Engineer: How does a small helical binder hold a surface crowded with arginines, with acidic side chains and a few nonpolar patches among them? The target is sarcosine oxidase subunit gamma from Sphingomonadales, and the minibinder has 92 residues.

Target sequence: MCDVPAETAPASSLPRSRPLDGEAPRRIGAWQLAPRPHQRIRLARSRDPLAIPGALYRGPGELLLLAHDAEIPAAAQLHDMSAAFCCVDLTGPDPLAAIGLGNLEPLAPGDSLTTRLADIRVTLCGTSDGLLLITESHSADWLWNWLLARLAVA

Starting binder: MRRLSRRERRIKRILIRRFRRHARIDKRYIKQIKDEEDREELEDLHDFGVELFEDAAEEDNLDDMAFQVQEMKNNGYYIRDILREDRERQRQ

This is the structural model for those sequences.
């Protein structure tokens, strides 16, 4: 799911200015940290439990959808929230340990977990060469700088 | 079936107050958005969040209530971003 070519959000659904606009990939030792621009993200919410293949668990009654072709149950309320979230790709070995979560089992590609990192809520998804990190746009600059500092001492 | 303790009832009241404050502020900002499509989309997002909070409160699920308080707070940041850009478009 996270390794499928990212579906790009339509230009009309994105704010004109986004966090991390213009940030280039940064290499820190064995790792690369890069913004993932234009990732389409839909929020699926339901009163009842939802099962959507490839969805990322965010919290009670809330899933994040990255793939455009995900089949959506009729009971789900959908919102294109691409502008509300910001995505960062971490490429390199042992990515959970690199960011201080080495006590957790590795995330296989497509597996995900939502947890607190850097005092903010972050959804993590395994990719074939690392980890995708998703956070609310208002927290993105904080997360970016925290990750740079953390990787510098990993 | 389990009755809430005195401490838990106090926590529930606090969560209700916090949620209502965030929701009221968010609704005030949504009403200022001139773009009808954006306003209606945010109204739907907001109203469903209210339903989820009310469901959690009816079940005395304090953890889910707290999650929805944070979500309404997060919605506030997103709503303000949309409103800022809406206003910039209207100045052009």
């Amino acid at each position: 799911m996270c390794d499928v070519p990212a579906e790009t959000a339509p230009a009309s659904s994105l704010p004109r200015s986004r966090p991390l606009d213009g940030e280039a990939p940064r290499r820190i030792g064995a790792w690369q940290l890069a913004p993932r621009p234009h990732q389409r993200i839909r929020l699926a919410r339901s009163r009842d439990p939802l099962a959507i293949p490839g969805a990322l668990y965010r919290g009670p009654g809330e899933l994040l959808l990255l793939a455009h072709d995900a089949e959506i149950p009729a009971a789900a309320q959908l919102h294109d929230m691409s502008a509300a979230f910001c995505c960062v790709d971490l490429t390199g070995p042992d990515p959970l340990a690199a960011i201080g979560l080495g006590n957790l089992e590795p995330l296989a590609p497509g597996d995900s977990l939502t947890t607190r990192l850097a005092d903010i809520r972050v959804t993590l998804c395994g990719t074939s060469d690392g980890l995708l990190l998703i956070t609310e746009s208002h927290s993105a600059d904080w997360l970016w700088n925290w990750l740079l500092a953390r990787l510098a001492v990993a | 079936m389990r009755r809430l303790s005195r401490r838990e009832r106090r926590i529930k009241r606090i969560l209700i107050r916090r949620f209502r404050r965030h929701a009221r502020i968010d609704k005030r900002y949504i009403k200022q958005i001139k773009d009808e499509e954006d306003r209606e989309e945010l109204e739907d997002l907001h109203d469903f969040g209210v339903e989820l909070f009310e469901d959690a409160a009816e079940e005395d699920n304090l953890d889910d209530m707290a999650f929805q308080v944070q979500e309404m707070k997060n919605n506030g940041y997103y709503i303000r971003d949309i409103l800022r850009e809406d206003r910039e478009r209207q100045r052009q």

Analyst: Every structure and binding outcome here is computed rather than measured. Each mutant is built on and compared with the baseline, the best design so far.

Engineer: Binder Leu45, in helix 2, lies against target Arg45, His79 and Met81, with a backbone hydrogen bond to Arg45. Verdict on p.Leu45Glu?

Analyst: Predicted to be severely detrimental. No reliable bound arrangement emerges, plausibly because a carboxylate is costly to bury where leucine sits.

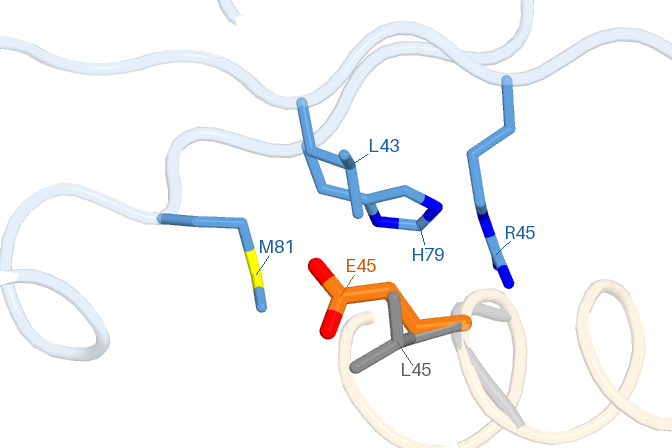
The p.Leu45Glu mutant overlaid on the baseline pose, with the old side chain gray, the new orange, and target Leu43, Arg45, His79 and Met81 blue. Throughout, dashed lines are the polar contacts of just the one model drawn; some don't hold up in repeat predictions, and the text doesn't count them.

Engineer: Binder Leu52 touches target Arg47, and Asp64 in helix 3 touches target Pro60. Would p.Leu52Tyr with p.Asp64Leu be an upgrade?

Analyst: No, a large predicted downgrade. The binder's placement becomes uncertain, and neither replacement can be blamed alone.

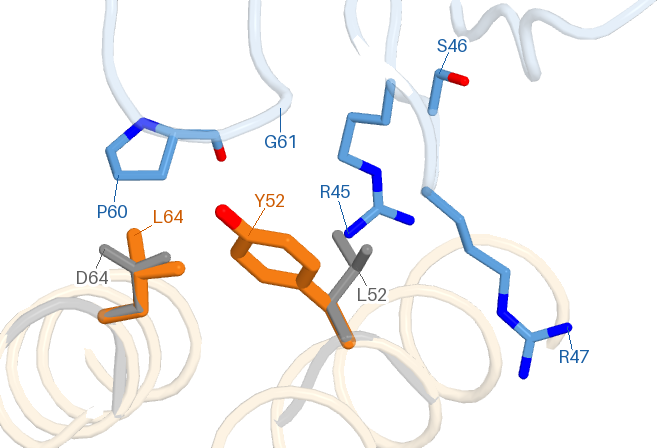
Replacements p.Leu52Tyr and p.Asp64Leu overlaid on the baseline pose, near target Arg47 and Pro60.

Engineer: Binder Asp81, in helix 3, has no lasting target contact. With p.Asp81Gln, is the binder stronger or weaker?

Analyst: Stronger, by prediction, and this becomes the baseline. Gln81 hydrogen-bonds to the backbone of target Ala83. Reaching that residue, or shedding the negative charge, may explain the gain.

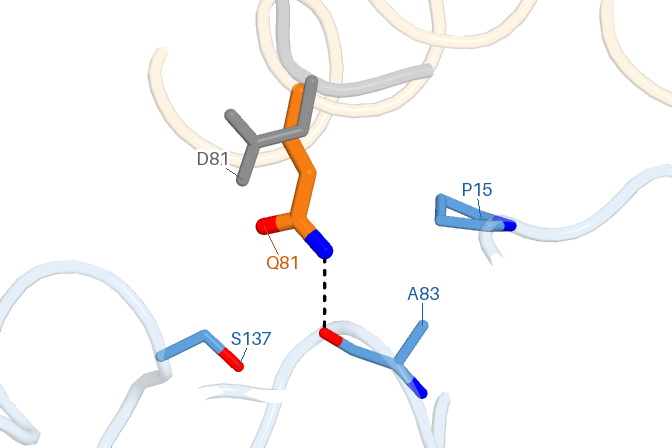
Replacement p.Asp81Gln with target Pro15, Ala83 and Ser137.

Engineer: Binder Ala56, in helix 2, also lacks a consistent partner. Would p.Ala56Phe hurt the grip?

Analyst: Yes, predicted binding weakens greatly, with no dependable pose. Perhaps the ring crowds the binder's own helices or the interface.

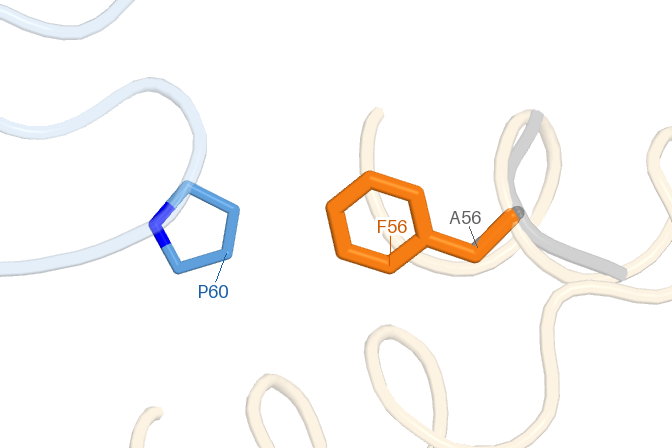
Replacement p.Ala56Phe overlaid on the baseline pose, near target Pro60.

Engineer: Binder Phe48 rests against target Arg45, Ser46, Arg47 and Gln77, while binder Ile82 has no regular contact. Verdict on p.Phe48Met with p.Ile82Val?

Analyst: Highly detrimental in the model, which finds no convincing complex. Losing the broad aromatic face is a plausible cause, but the valine could contribute.

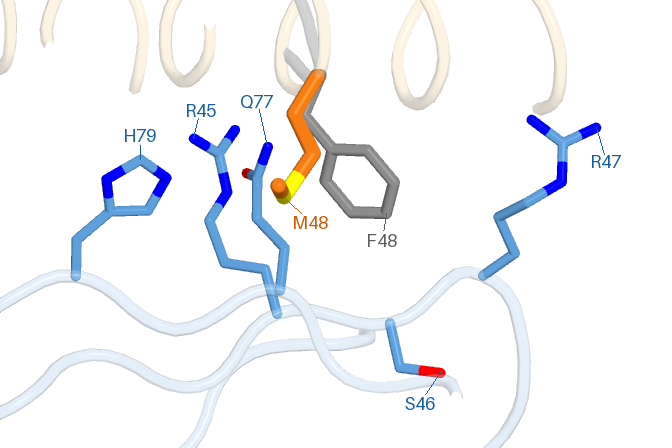
Replacement p.Phe48Met overlaid on the baseline pose, near target Arg45, Ser46, Arg47 and Gln77.

Engineer: Binder Gln68, in helix 3, only grazes target Pro60 and Glu62. Suppose someone swaps in p.Gln68Tyr. An upgrade?

Analyst: No, a steep computed downgrade, leaving the docking unresolved. There may be too little room for a rigid ring.

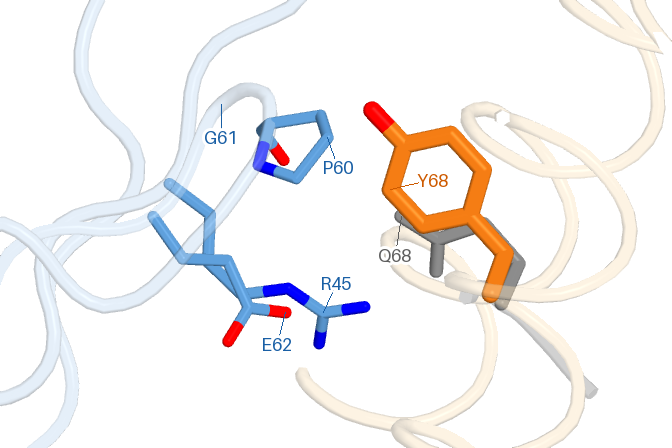
Replacement p.Gln68Tyr overlaid on the baseline pose, near target Pro60 and Glu62.

Engineer: Binder Glu41 hydrogen-bonds to target His79, and binder Phe67 covers target Gly59, Pro60, Glu62 and Arg121. With p.Glu41Lys and p.Phe67Tyr, stronger or weaker?

Analyst: Much weaker, as modelled. Tyr67 still covers Gly59, Pro60 and Glu62 and hydrogen-bonds to Glu62 and Arg121, but Lys41 hardly reaches His79, and binder Gln81 loses its bond. Lysine may suit this arginine-rich surface poorly, though the two effects cannot be separated.

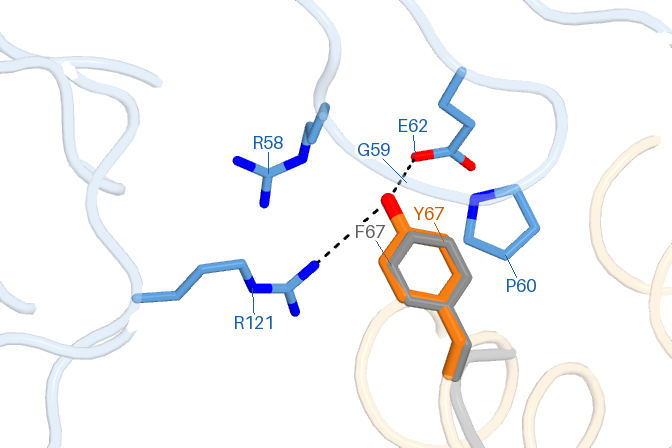
Replacement p.Phe67Tyr with target Gly59, Pro60, Glu62 and Arg121.

Engineer: Binder Gln70 brushes target Arg121. Binder Glu71 forms salt bridges with target Arg58 and Arg121, close to the target's acidic Glu62 and Glu136. Would p.Gln70Arg with p.Glu71Phe hurt the grip?

Analyst: Yes, expected binding falls sharply. Phe71 meets target Leu43, Arg45 and Glu62, but the bridges vanish and Arg70 sits near Arg121. Together they probably spoil the charge match.

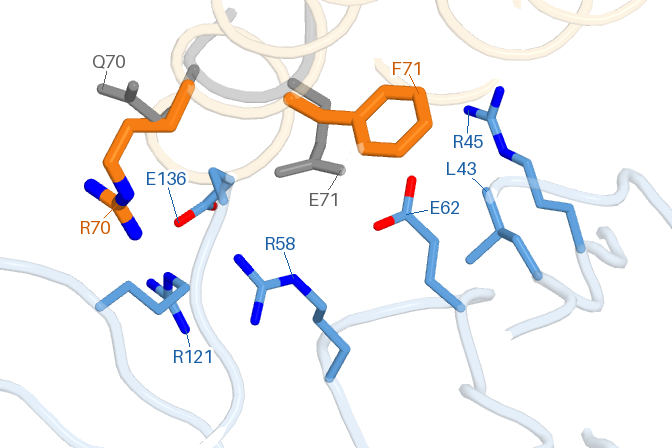
Replacements p.Gln70Arg and p.Glu71Phe with target Leu43, Arg45, Arg58, Glu62 and Arg121.

Engineer: Binder Gln81 bonds to the backbone of target Ala83. Verdict on p.Gln81Tyr?

Analyst: Neutral in the prediction, so glutamine stays. Tyrosine leans against Ala83 instead, suggesting that this particular hydrogen bond is replaceable.

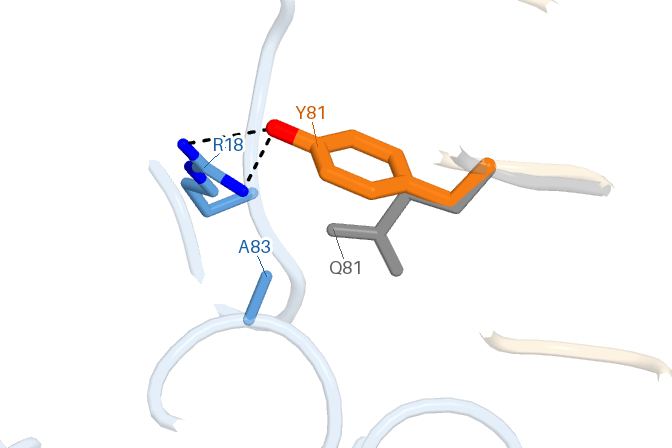
Replacement p.Gln81Tyr near target Arg18 and Ala83, with the old binder overlaid on the new pose.

Engineer: Binder Lys73, in helix 3, has no persistent target contact. Would p.Lys73Gln be an upgrade?

Analyst: Yes, a predicted upgrade, and it joins the baseline. Gln73 has no partner either, so contacts don't explain it. Less positive charge near an arginine-rich site might help.

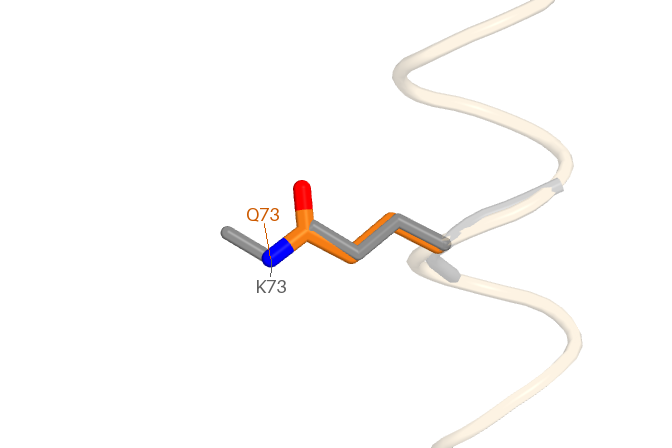
Replacement p.Lys73Gln, with no target residue close enough to show.

Engineer: Binder Asp64 sits against target Pro60. With p.Asp64Glu, stronger or weaker?

Analyst: Weaker, by computation. Glu64 still touches Pro60, and binder Gln68 gains a hydrogen bond to target Arg45. However, binder Phe48 loses target Arg47 and Gln81 loses its bond, so the longer side chain may shift the binder.

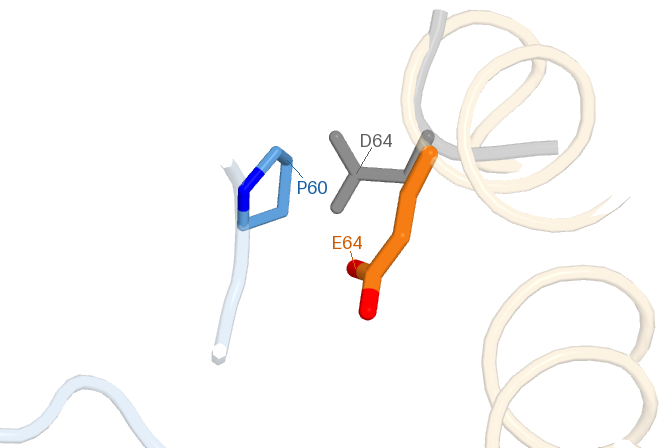
Replacement p.Asp64Glu beside target Pro60.

Engineer: Binder Glu71 bridges target Arg58 and Arg121 despite its acidic neighbours. Would p.Glu71Ile alone hurt the grip?

Analyst: Yes, modelled binding is far weaker. Ile71 keeps only the contact with target Glu62, and Gln81's bond disappears again. The salt bridges apparently outweigh any repulsion from nearby acids.

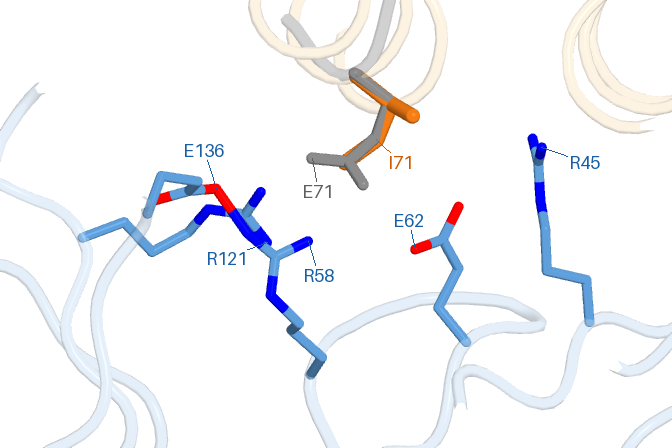
Replacement p.Glu71Ile with target Arg58, Glu62, Arg121 and Glu136.

Engineer: Gln92, at the binder's tail, has no settled target contact. Verdict on p.Gln92Arg?

Analyst: Predicted neutral, and it is not kept. Arginine finds no partner either, probably lying too far away to matter.

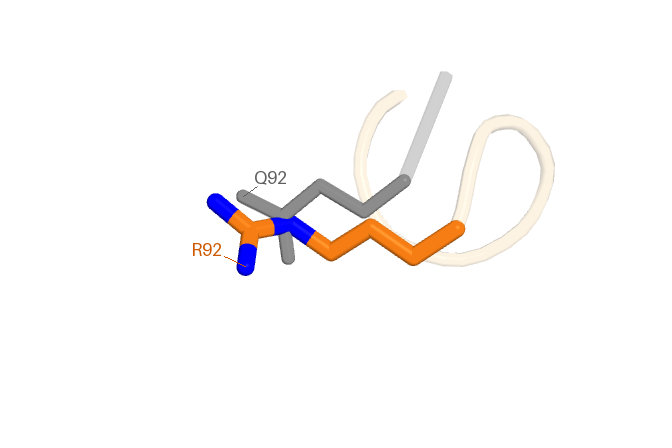
Replacement p.Gln92Arg, with no target residue near enough to draw.

Engineer: Binder Gln70 skims target Arg121, while binder Asn74 hydrogen-bonds to target Glu136 and His138. Suppose someone swaps in p.Gln70Glu and p.Asn74Ser. An upgrade?

Analyst: Yes, a computed upgrade, and both enter the baseline. Glu70 forms salt bridges with target Arg116 and Arg121, and Ser74 hydrogen-bonds to Arg121 and Glu136, although binder Phe67 loses touch with Arg121. Better pairing around these arginines likely helps, but neither replacement earns the credit alone.

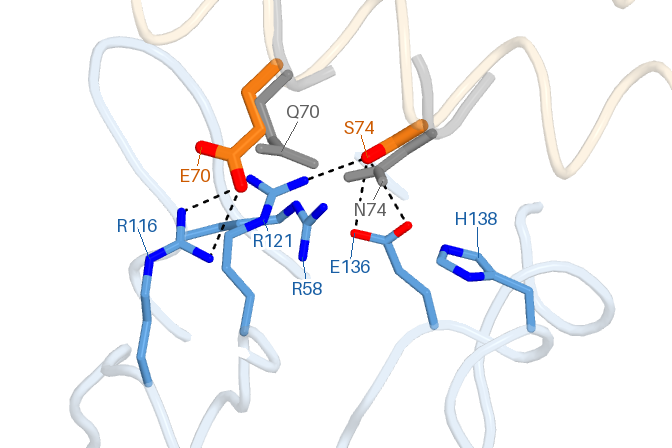
Replacements p.Gln70Glu and p.Asn74Ser with target Arg116, Arg121, Glu136 and His138.

Engineer: Binder Leu45 touches target His79 and Met81 and has a backbone bond to Arg45. Binder Phe48 spans target Arg45 to Arg47 and Gln77. With p.Leu45Thr and p.Phe48His, stronger or weaker?

Analyst: Far weaker in the prediction, with no trustworthy placement. Making both side chains smaller and more polar probably erodes helix 2's nonpolar footing.

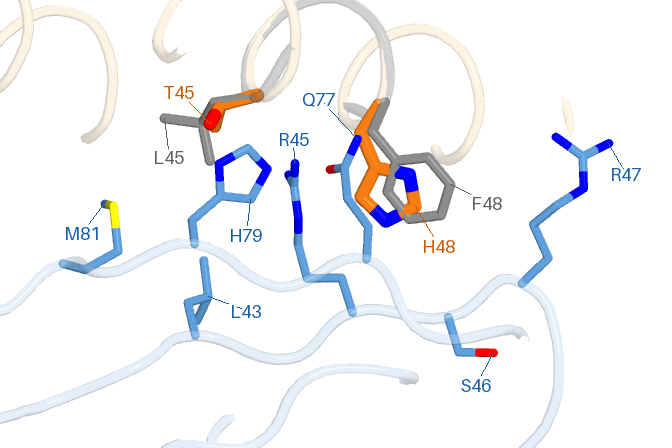
Replacements p.Leu45Thr and p.Phe48His overlaid on the baseline pose, near target Arg45, Arg47, His79 and Met81.

Engineer: With binder Leu45 still against target His79 and Met81, would p.Leu45Phe hurt the grip?

Analyst: No, binding is expected to hold steady, and leucine stays. Phe45 keeps those contacts and the backbone bond, and also lies against target Leu43 and Arg45. Binder Asp44 gains contacts with target Gln77 and His79. The patch seems to accept either hydrophobe, with no clear reward for extra contact.

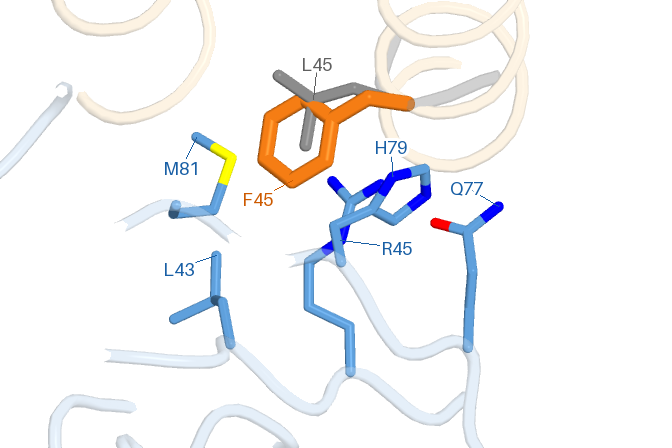
Replacement p.Leu45Phe with target Leu43, Arg45, His79 and Met81.

Engineer: Binder Phe67 now covers target Gly59, Pro60 and Glu62. Verdict on p.Phe67Trp?

Analyst: Neutral, as modelled, so phenylalanine stays. Trp67 keeps Gly59 and Pro60 and trades Glu62 for target Arg58 and Arg121. Binder Glu41 settles against target His79, while binder Leu52 loses target Arg45. Gains and losses may cancel.

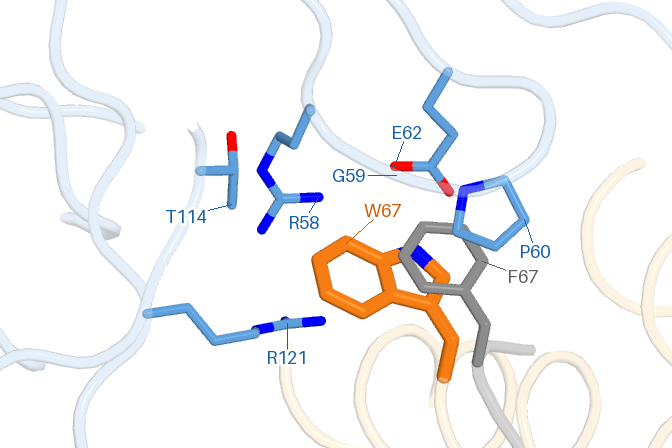
Replacement p.Phe67Trp with target Arg58, Gly59, Pro60 and Arg121.

Engineer: Which design comes out best overall?

Analyst: The one carrying p.Gln70Glu, p.Lys73Gln, p.Asn74Ser and p.Asp81Gln, all in helix 3. It is predicted to bind far better than the start, with a confidently modelled interface.

Its sequence: MRRLSRRERRIKRILIRRFRRHARIDKRYIKQIKDEEDREELEDLHDFGVELFEDAAEEDNLDDMAFQVEEMQSNGYYIRQILREDRERQRQ

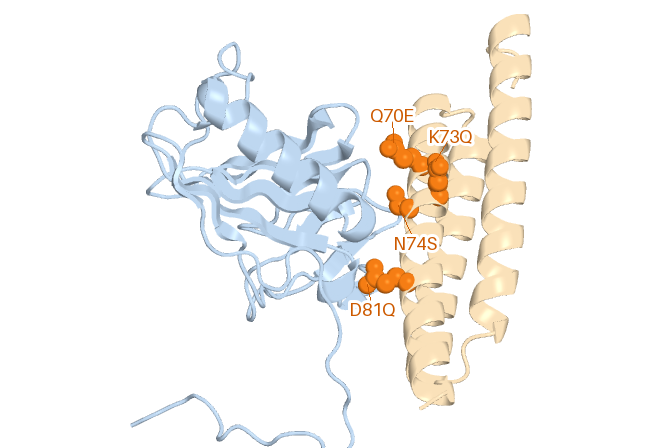
The final complex, with the target pale blue, the binder pale orange and the changed side chains as orange spheres.

Engineer: So what does this target want from a binder?

Analyst: The predictions favor nonpolar contacts flanked by acids that meet the target's arginines. On helix 2, that means leucine or phenylalanine at 45 against target His79 and Met81, and probably Phe48 and Leu52, though these change only in paired mutants. Binder Glu51 and Asp55 bridge target Arg47 but go untested.

On helix 3, they favor phenylalanine or tryptophan at 67 over target Gly59 and Pro60, and glutamate at 71 for target Arg58 and Arg121. They also favor Glu70 together with Ser74 around target Arg121, glutamine over lysine at 73, and glutamine or tyrosine at 81 beside target Ala83.

They disfavor an acid at binder position 45, a hydrophobe at 71, a longer acid at 64, and bulky rings at 56 or 68. Added positive charge facing the site also looks risky, though that evidence comes from paired replacements.